The target is a phosphopantetheine-binding protein from Crossiella, and the sequence used here may be only one domain of it. The binding site is a surface of helices and adjoining loops, and the binder is a 121-residue nanobody (VHH).

Target sequence: MKHSCDPASVRAAFAAALGRDDFLDEESFFRVGGHSLLAVRVMKSISAAVGARLPVKLLFDHPSVVELSQAIENQLSAAGARP

Starting nanobody: QVQLQESGGGLVQPGGSLRLSCAASGRTDGIIAMSWFRQAPGKEREFVAVAIWSGGRTFYADSVQGRFTVSRDDAKNTVYLQMNSLKPEDTAVYYCAIIILRTEFGVDEYWGQGTQVTVSA

Predicted structure:
């Protein structure tokens, strides 16, 4: 099964949850207005967009668009990488 | 389930300091974050600070950045909020919240009952 995660999709999920889009991709979700409840919503949204269930913990461990998109891509690649 | 007990609130003069504690007990395996929120009279509850369990990262609302510090004691499942340089606008009931990972994809969220902080001359 092929999955991919576009950083733009992660950014869109952040923006939708925060109600704004004037943050840097390197900024922490939690510094730009995010909190625990929004984090759950973001991960549900991204999971739907990529067509795979993603661990909610990923956003807490990788709280910026840059960090999270890379972590998700690694997760999806590991799941589908082996013959 | 999980119980959260906040403590350390009180009356303090502007410029003063307080240290809040939040102790989690019960089925606390799987903690991923403990947070502080506050609610002033007539206002919506707002985020104050969070301690992320893995990696030890902490994050703060802009209004408290540089004045408040969150820390934790993993052995006691306790987080602390050190509040320095307190201002009248910090007056609020402060709530502790915990996010617990129950499955890889599901979390539970628990809240404490709150502790009053009043900053007044």
């Amino acid at each position: 099964m092929k999955h991919s995660c576009d950083p733009a999709s992660v950014r869109a999920a952040f923006a939708a949850a925060l109600g704004r889009d004037d943050f840097l991709d390197e900024e922490s979700f939690f510094r730009v207005g995010g909190h625990s409840l929004l984090a759950v919503r973001v991960m549900k949204s991204i999971s739907a967009a990529v067509g795979a269930r993603l661990p909610v913990k990923l956003l807490f461990d990788h709280p910026s668009v840059v960090e999270l998109s890379q972590a998700i891509e690694n997760q999806l690649s590991a799941a589908g990488a082996r013959p | 389930q999980v119980q959260l007990q906040e403590s350390g609130g009180g009356l303090v003069q502007p410029g003063g300091s307080l240290r809040l504690s939040c102790a989690a007990s019960g089925r606390t395996d799987g903690i991923i974050a403990m947070s502080w929120f506050r609610q002033a009279p007539g206002k919506e509850r707002e985020f104050v600070a969070v301690a992320i369990w893995s990696g030890g990262r902490t994050f703060y609302a802009d209004s408290v950045q540089g004045r408040f510090t969150v820390s934790r004691d993993d052995a006691k499942n306790t987080v602390y909020l050190q509040m320095n340089s307190l201002k009248p606008e910090d007056t609020a009931v402060y709530y502790c919240a915990i996010i617990i990972l129950r499955t890889e994809f599901g979390v539970d969220e628990y809240w404490g009952q709150g502790t009053q902080v009043t900053v007044s001359a």

Residues are numbered sequentially along each chain, without an antibody numbering scheme. All structures and binding effects are computed, not measured.

In the starting complex, the binder's I32 and A33 in CDR1 and I52 in CDR2 surround target F60. CDR2 also reaches target F30, R31, D61 and E67, while CDR3 covers target S36, L37 and the stretch from R53 to V56. Each mutant is built from and compared with the best design so far, called the reference, which is initially the starting nanobody.

With A33E in CDR1, R57D in CDR2 and V107L in CDR3, predicted binding suffers. In the reference, binder A33 lies against target F60, binder R57 touches target P63 and forms a salt bridge with target E67, and binder V107 rests on target V56. The mutant cannot be placed reliably on the target, so its contacts are unknown. A carboxylate beside an aromatic ring and another facing a glutamate are both plausible liabilities, but their effects are not separated. The changes are discarded.

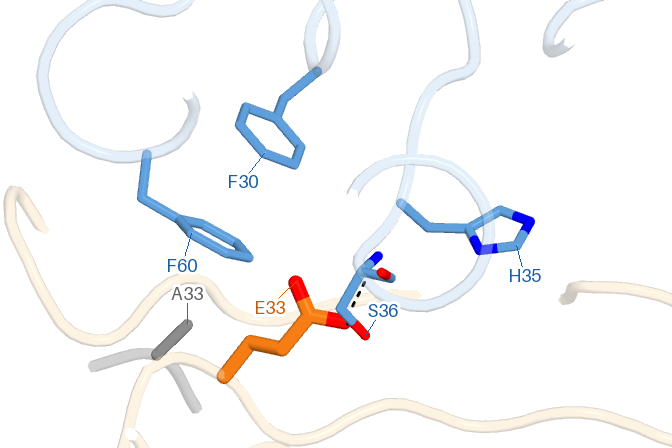
A33E is shown near target F30, H35, S36 and F60, with the old side chain in gray, the new one in orange and target residues in blue. The close-ups each come from a single predicted structure, whose polar contacts are dashed; only those that persist from model to model count as bonds in the text.

The pairing of S35R in CDR1 with S54G in CDR2 appears unfavorable to modelled binding. Both serines make hydrogen bonds in the reference, binder S35 with target S36 and binder S54 with target K57 and D61. One becomes a long, charged residue and the other loses its side chain. No dependable binding geometry emerges, and the reference stands.

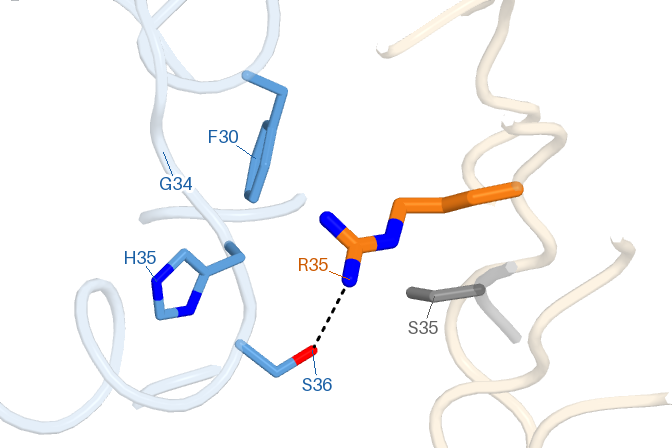
S35R is shown with target F30, G34, H35 and S36.

Per the model, S54G alone moves binding neither up nor down to any clear degree. The glycine makes no persistent contact with the target, so the serine's hydrogen bonds to target K57 and D61 seem dispensable, perhaps because water can replace them. This points to S35R as the likelier cause of the preceding loss, possibly through crowding near target S36. The reference keeps S54.

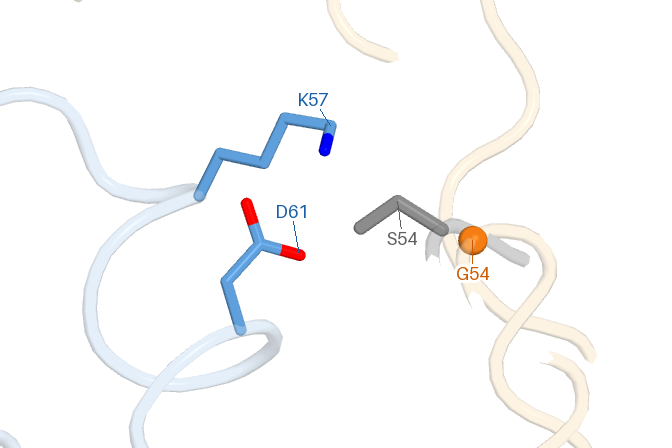
S54G is shown beside target K57 and D61.

Swapping in A33V in CDR1 and F105I in CDR3 is expected to leave the nanobody a weaker binder. The reference sets the methyl group of A33 against target F60 and the ring of F105 across target R53, L54 and P55. The mutant's position on the target is uncertain. Valine may be too large for the first site, or isoleucine may cover the second less well than a flat ring. Neither change is kept.

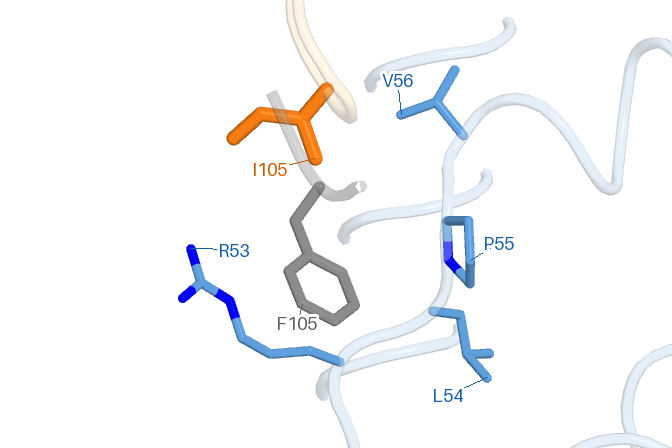
F105I is shown with target R53, L54, P55 and V56.

A mutant carrying I52N and F59M, both in CDR2, is predicted to underperform the reference. Binder I52 ordinarily bridges the rings of target F30 and F60, and binder F59 lies against target S28, F30, R31 and P63. No trustworthy complex is obtained for the mutant. A polar amide and a flexible methionine probably offer a poorer match to this partly aromatic surface, and the pair is dropped.

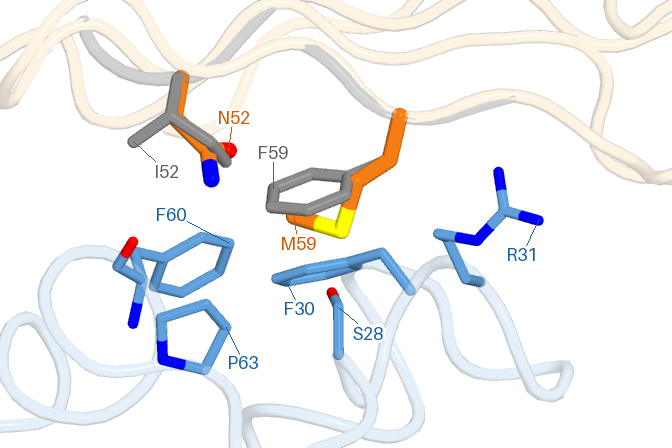
F59M and I52N are shown near target S28, F30, R31, F60 and P63, with the mutant superimposed on the earlier design's pose.

If the binder takes on E109V in CDR3, its predicted engagement with the target is enhanced. Both the old and the new side chain lie against target L37, so the partner is the same and the chemistry differs. Valine presumably suits the leucine better because it provides a nonpolar surface without a charge that must be kept hydrated. The E109V mutant becomes the reference.

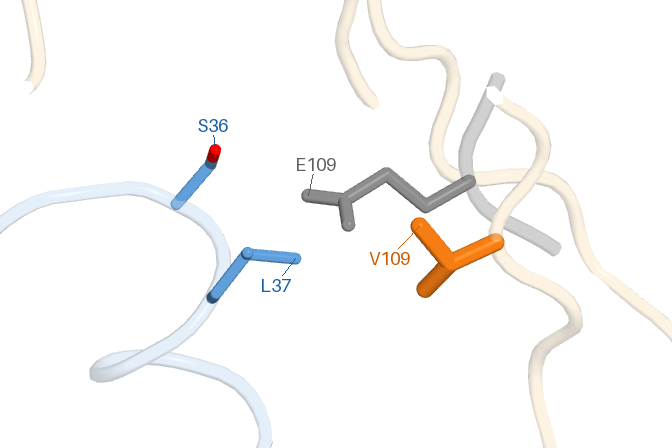
E109V is shown next to target S36 and L37.

As for I32L in CDR1 together with I99T in CDR3, computed binding improves greatly. Binder L32 retains the isoleucine's contacts with target K57 and F60. At binder position 99, isoleucine touches target S36, V40 and F60 in the reference, whereas threonine gives up V40, keeps the others and adds a hydrogen bond to S36. Threonine may fit here because it offers a hydroxyl to the serine while remaining partly nonpolar.

Contacts also shift elsewhere. The binder's framework residues F37 and F47 leave target H35, and F47 meets target F30 as binder F59 withdraws from it. The backbone of binder Y60 and binder Q65 gain hydrogen bonds to target R31. The benefit cannot be assigned to either change alone, and both enter the reference.

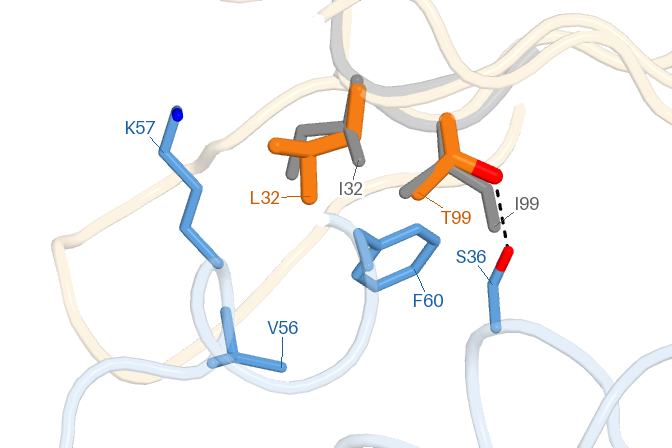
I99T and I32L are shown with target S36, V56, K57 and F60, with the old binder superimposed on the new pose.

Placed in the reference, I31R in CDR1 with T99I and V109E in CDR3 seems strongly unfavorable to predicted binding. Binder position 31 has no lasting target contact before or after. Binder I99 still touches target S36 and F60 but cannot make the threonine's hydrogen bond. Binder E109 forms its own hydrogen bond to target S36 but leaves target L37. Binder V50 also loses target F30, and binder Q65 loses target R31. The result supports the value of T99 and V109, although an indirect effect of I31R is not excluded. All three changes are rejected.

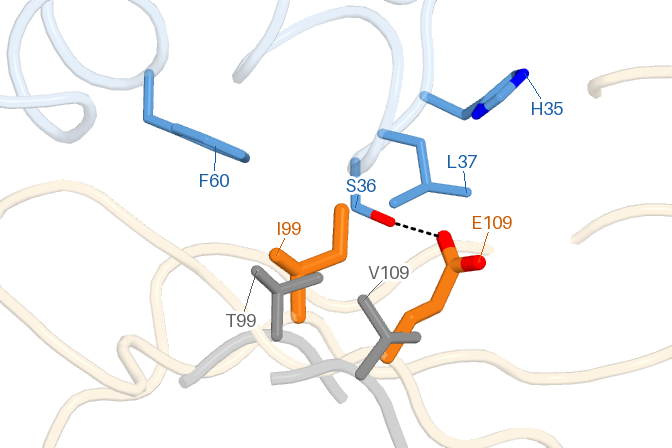
T99I and V109E are shown with target H35, S36, L37 and F60.

According to the model, S54G and G55T in CDR2 with G106D in CDR3 move binding upward. Binder position 54 only grazes target K57 and D61 as either residue, and binder position 106 likewise stays at the fringe of target V40 and V56. The clear difference is at binder position 55, where glycine has no stable contact and threonine rests against target D61. That added packing may explain the gain, as might altered loop conformations, but G55T is not tested alone. All three changes are carried forward.

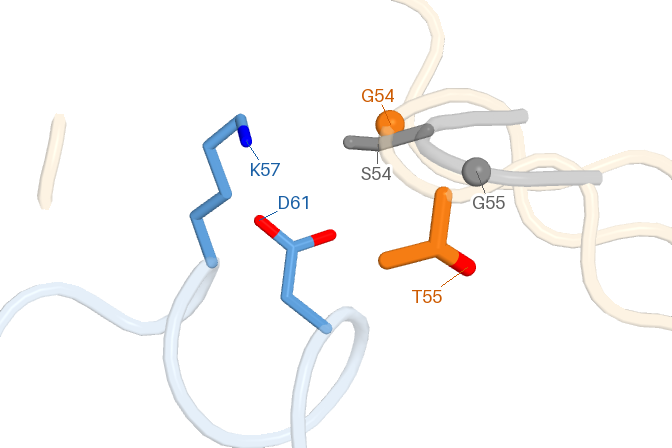
S54G and G55T are shown beside target K57 and D61.

Introducing R57H in CDR2 with F105V and V109Q in CDR3 yields a weaker binder in the prediction. Binder H57, shorter than arginine and mostly uncharged, loses the salt bridge to target E67. Binder V105 only brushes target V40, K44, R53, L54 and V56, in place of the ring's firm contact with target R53 through P55. Binder Q109 leaves target L37 and makes only marginal contact with target S36. Any of these losses could contribute, and the reference is retained.

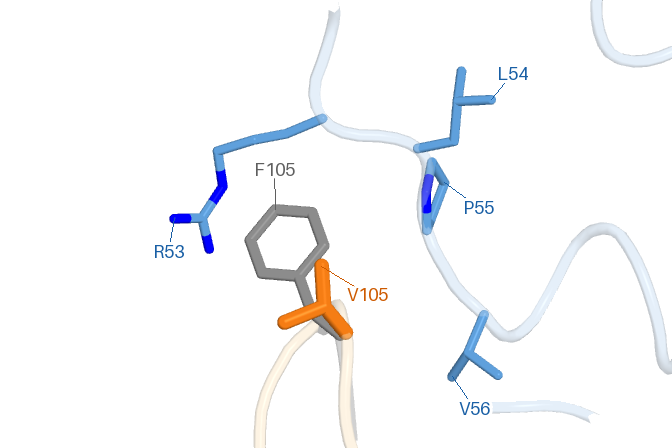
F105V is shown with target R53, L54, P55 and V56.

The mutant with I52Y in CDR2 and V107L in CDR3 is computed to fall far below the reference. Binder Y52 still touches target F30 and F60, and binder L107 keeps target V40 and V56 while also reaching F60. Binder V50, however, loses its contact with target F30. The contacts alone do not account for so large a decline, though the larger side chains may crowd an already fitted surface. Neither is adopted.

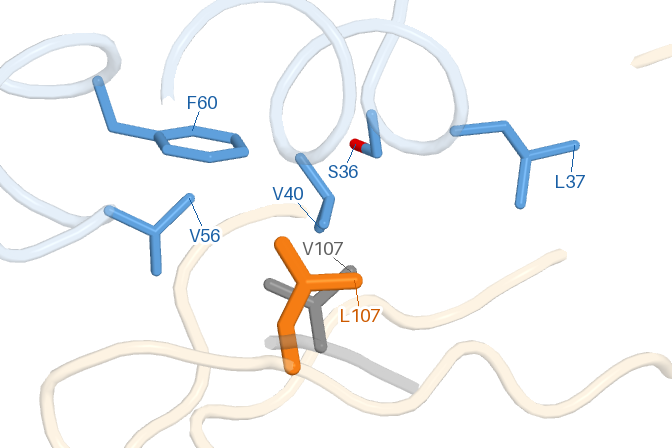
V107L is shown among target S36, L37, V40, V56 and F60.

If the binder takes on V107A in CDR3, its modelled engagement is impaired. Valine sits against target V40 and V56, which alanine scarcely reaches. New contacts appear, with binder F37 on target H35 and a salt bridge from binder D106 to target K44, but they evidently do not compensate. This single change suggests that the target's valines need a nonpolar partner larger than a methyl group. V107 stays.

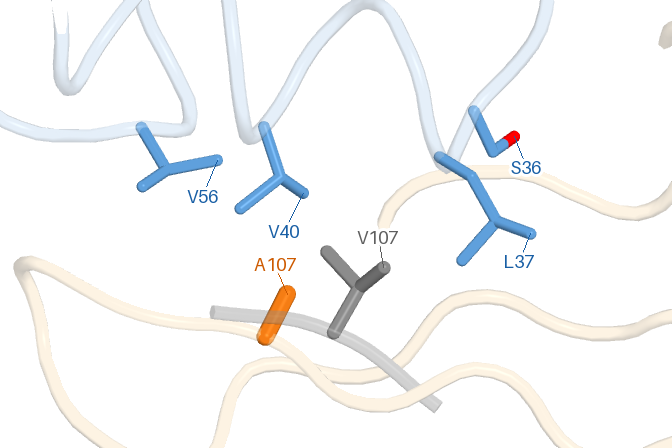
V107A is shown with target S36, L37, V40 and V56.

With L32F in CDR1 and G54K in CDR2, predicted binding suffers severely. In the reference, binder L32 lies against target K57 and F60, and binder G54 is at the edge of target K57 and D61. The mutant has no reliable placement. The phenylalanine may not fit, and the new lysine could be repelled by target K57 despite the nearby aspartate, but both explanations are tentative. The reference is unchanged.

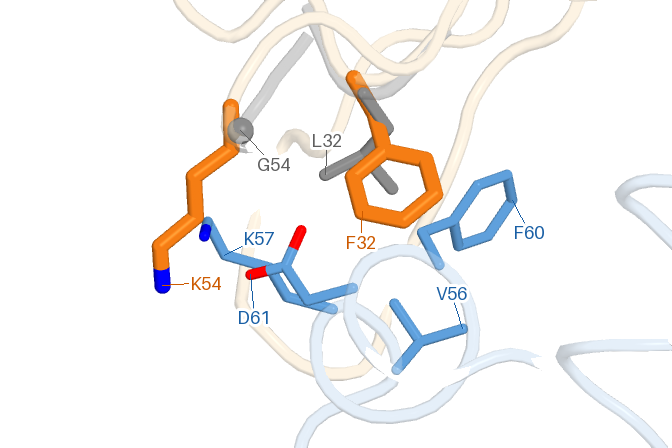
L32F and G54K are shown near target V56, K57, F60 and D61, with the mutant superimposed on the earlier design's pose.

It seems that F105Y in CDR3 is largely inconsequential for predicted binding. Tyrosine covers target R53, L54 and P55 just as phenylalanine does. The shared ring probably provides the useful contact, with the hydroxyl tolerated but adding little. The reference keeps F105.

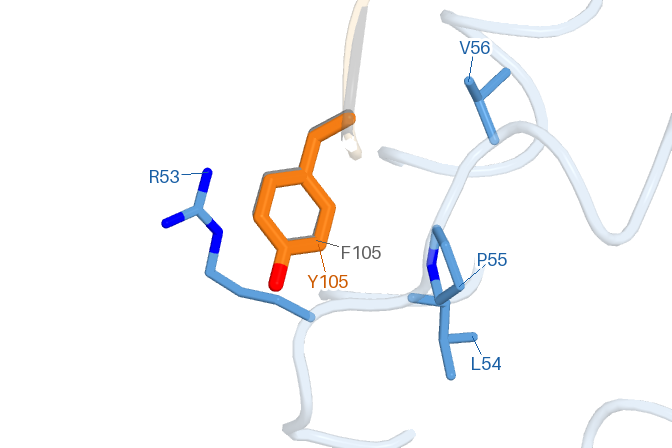
F105Y is shown against target R53, L54, P55 and V56.

Per the model, T99V and D106F, both in CDR3, move binding sharply downward. Binder V99 is close to threonine in shape, but it loses the hydrogen bond to target S36 and keeps only faint contact with target S36 and F60. Binder F106 reaches target R53, where the aspartate only skirts target V40 and V56, and binder F37 gains target H35. As with T99I, removal of the hydroxyl accompanies a large loss, although here too it is not the only change. The mutant is set aside.

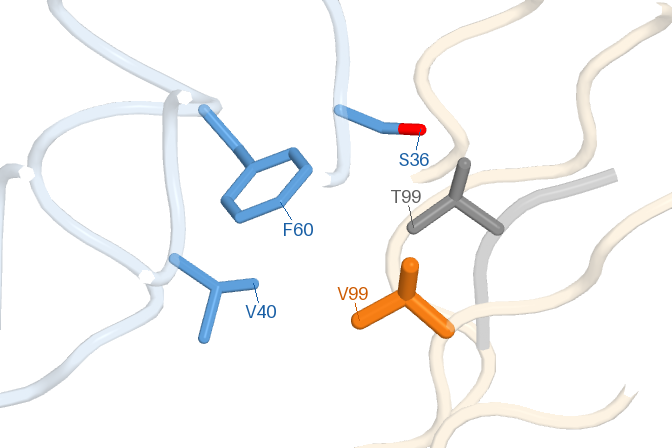
T99V is shown with target S36, V40 and F60.

Swapping in L32A and A33S in CDR1 with R57Y in CDR2 is expected to leave a much weaker binder. Binder A32 keeps target F60 but no longer reaches target K57, and binder S33 presents a more polar side chain to F60. Binder Y57 loses the salt bridge with target E67, and binder V107 loses contact with target V56. Reduced packing and the missing charge pair may both contribute. None of the changes is kept.

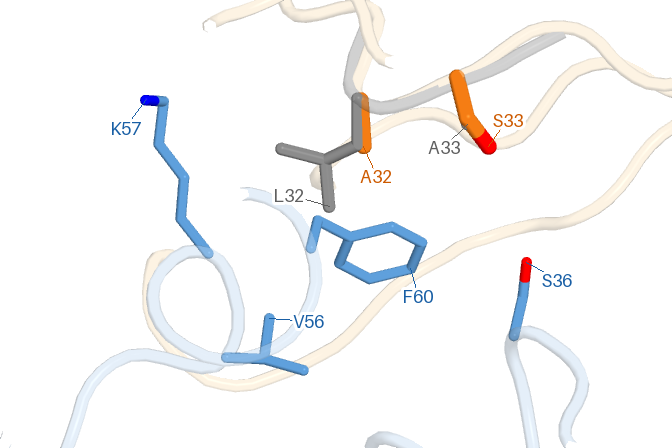
L32A and A33S are shown with target S36, V56, K57 and F60.

The best design overall carries I32L, S54G, G55T, I99T, G106D and E109V. It is predicted to bind far better than the starting nanobody, and its interface is modelled with confidence.

Final nanobody: QVQLQESGGGLVQPGGSLRLSCAASGRTDGILAMSWFRQAPGKEREFVAVAIWGTGRTFYADSVQGRFTVSRDDAKNTVYLQMNSLKPEDTAVYYCAITILRTEFDVDVYWGQGTQVTVSA

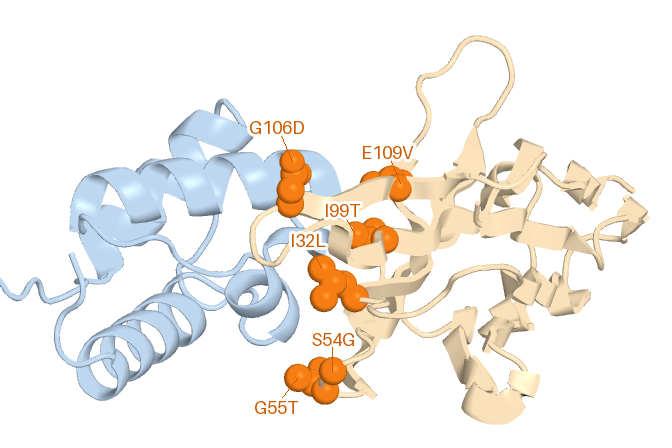
The whole final complex is shown with the target in pale blue, the binder in pale orange and the side chains that differ from the start as orange spheres.

Taken together, the predictions favor closely fitted nonpolar side chains over the target's hydrophobic surface. Binder L32, A33 and I52 meet target F60, and binder F47, V50 and I52 meet target F30. In CDR3, valine is favored at position 107 against target V40 and V56 and at position 109 against target L37, while either phenylalanine or tyrosine serves at position 105 over target R53 through P55. The preferences at binder positions 105, 107 and 109 have support from single changes, whereas most others are inferred from combinations.

Among polar contacts, the predictions favor threonine at binder position 99 for target S36 and arginine at position 57 for target E67. The best design also sets binder T55 against target D61 and joins the backbones of binder E104 and target V56. It holds target R31 with packing from binder F59, hydrogen bonds from the binder's Y60 backbone and Q65, and a salt bridge from binder D62. The predictions argue against added bulk or polarity around target F30 and F60, arginine at binder position 35, a charge at 109, alanine at 107, and loss of the hydroxyl at 99, the ring at 105 or the positive charge at 57.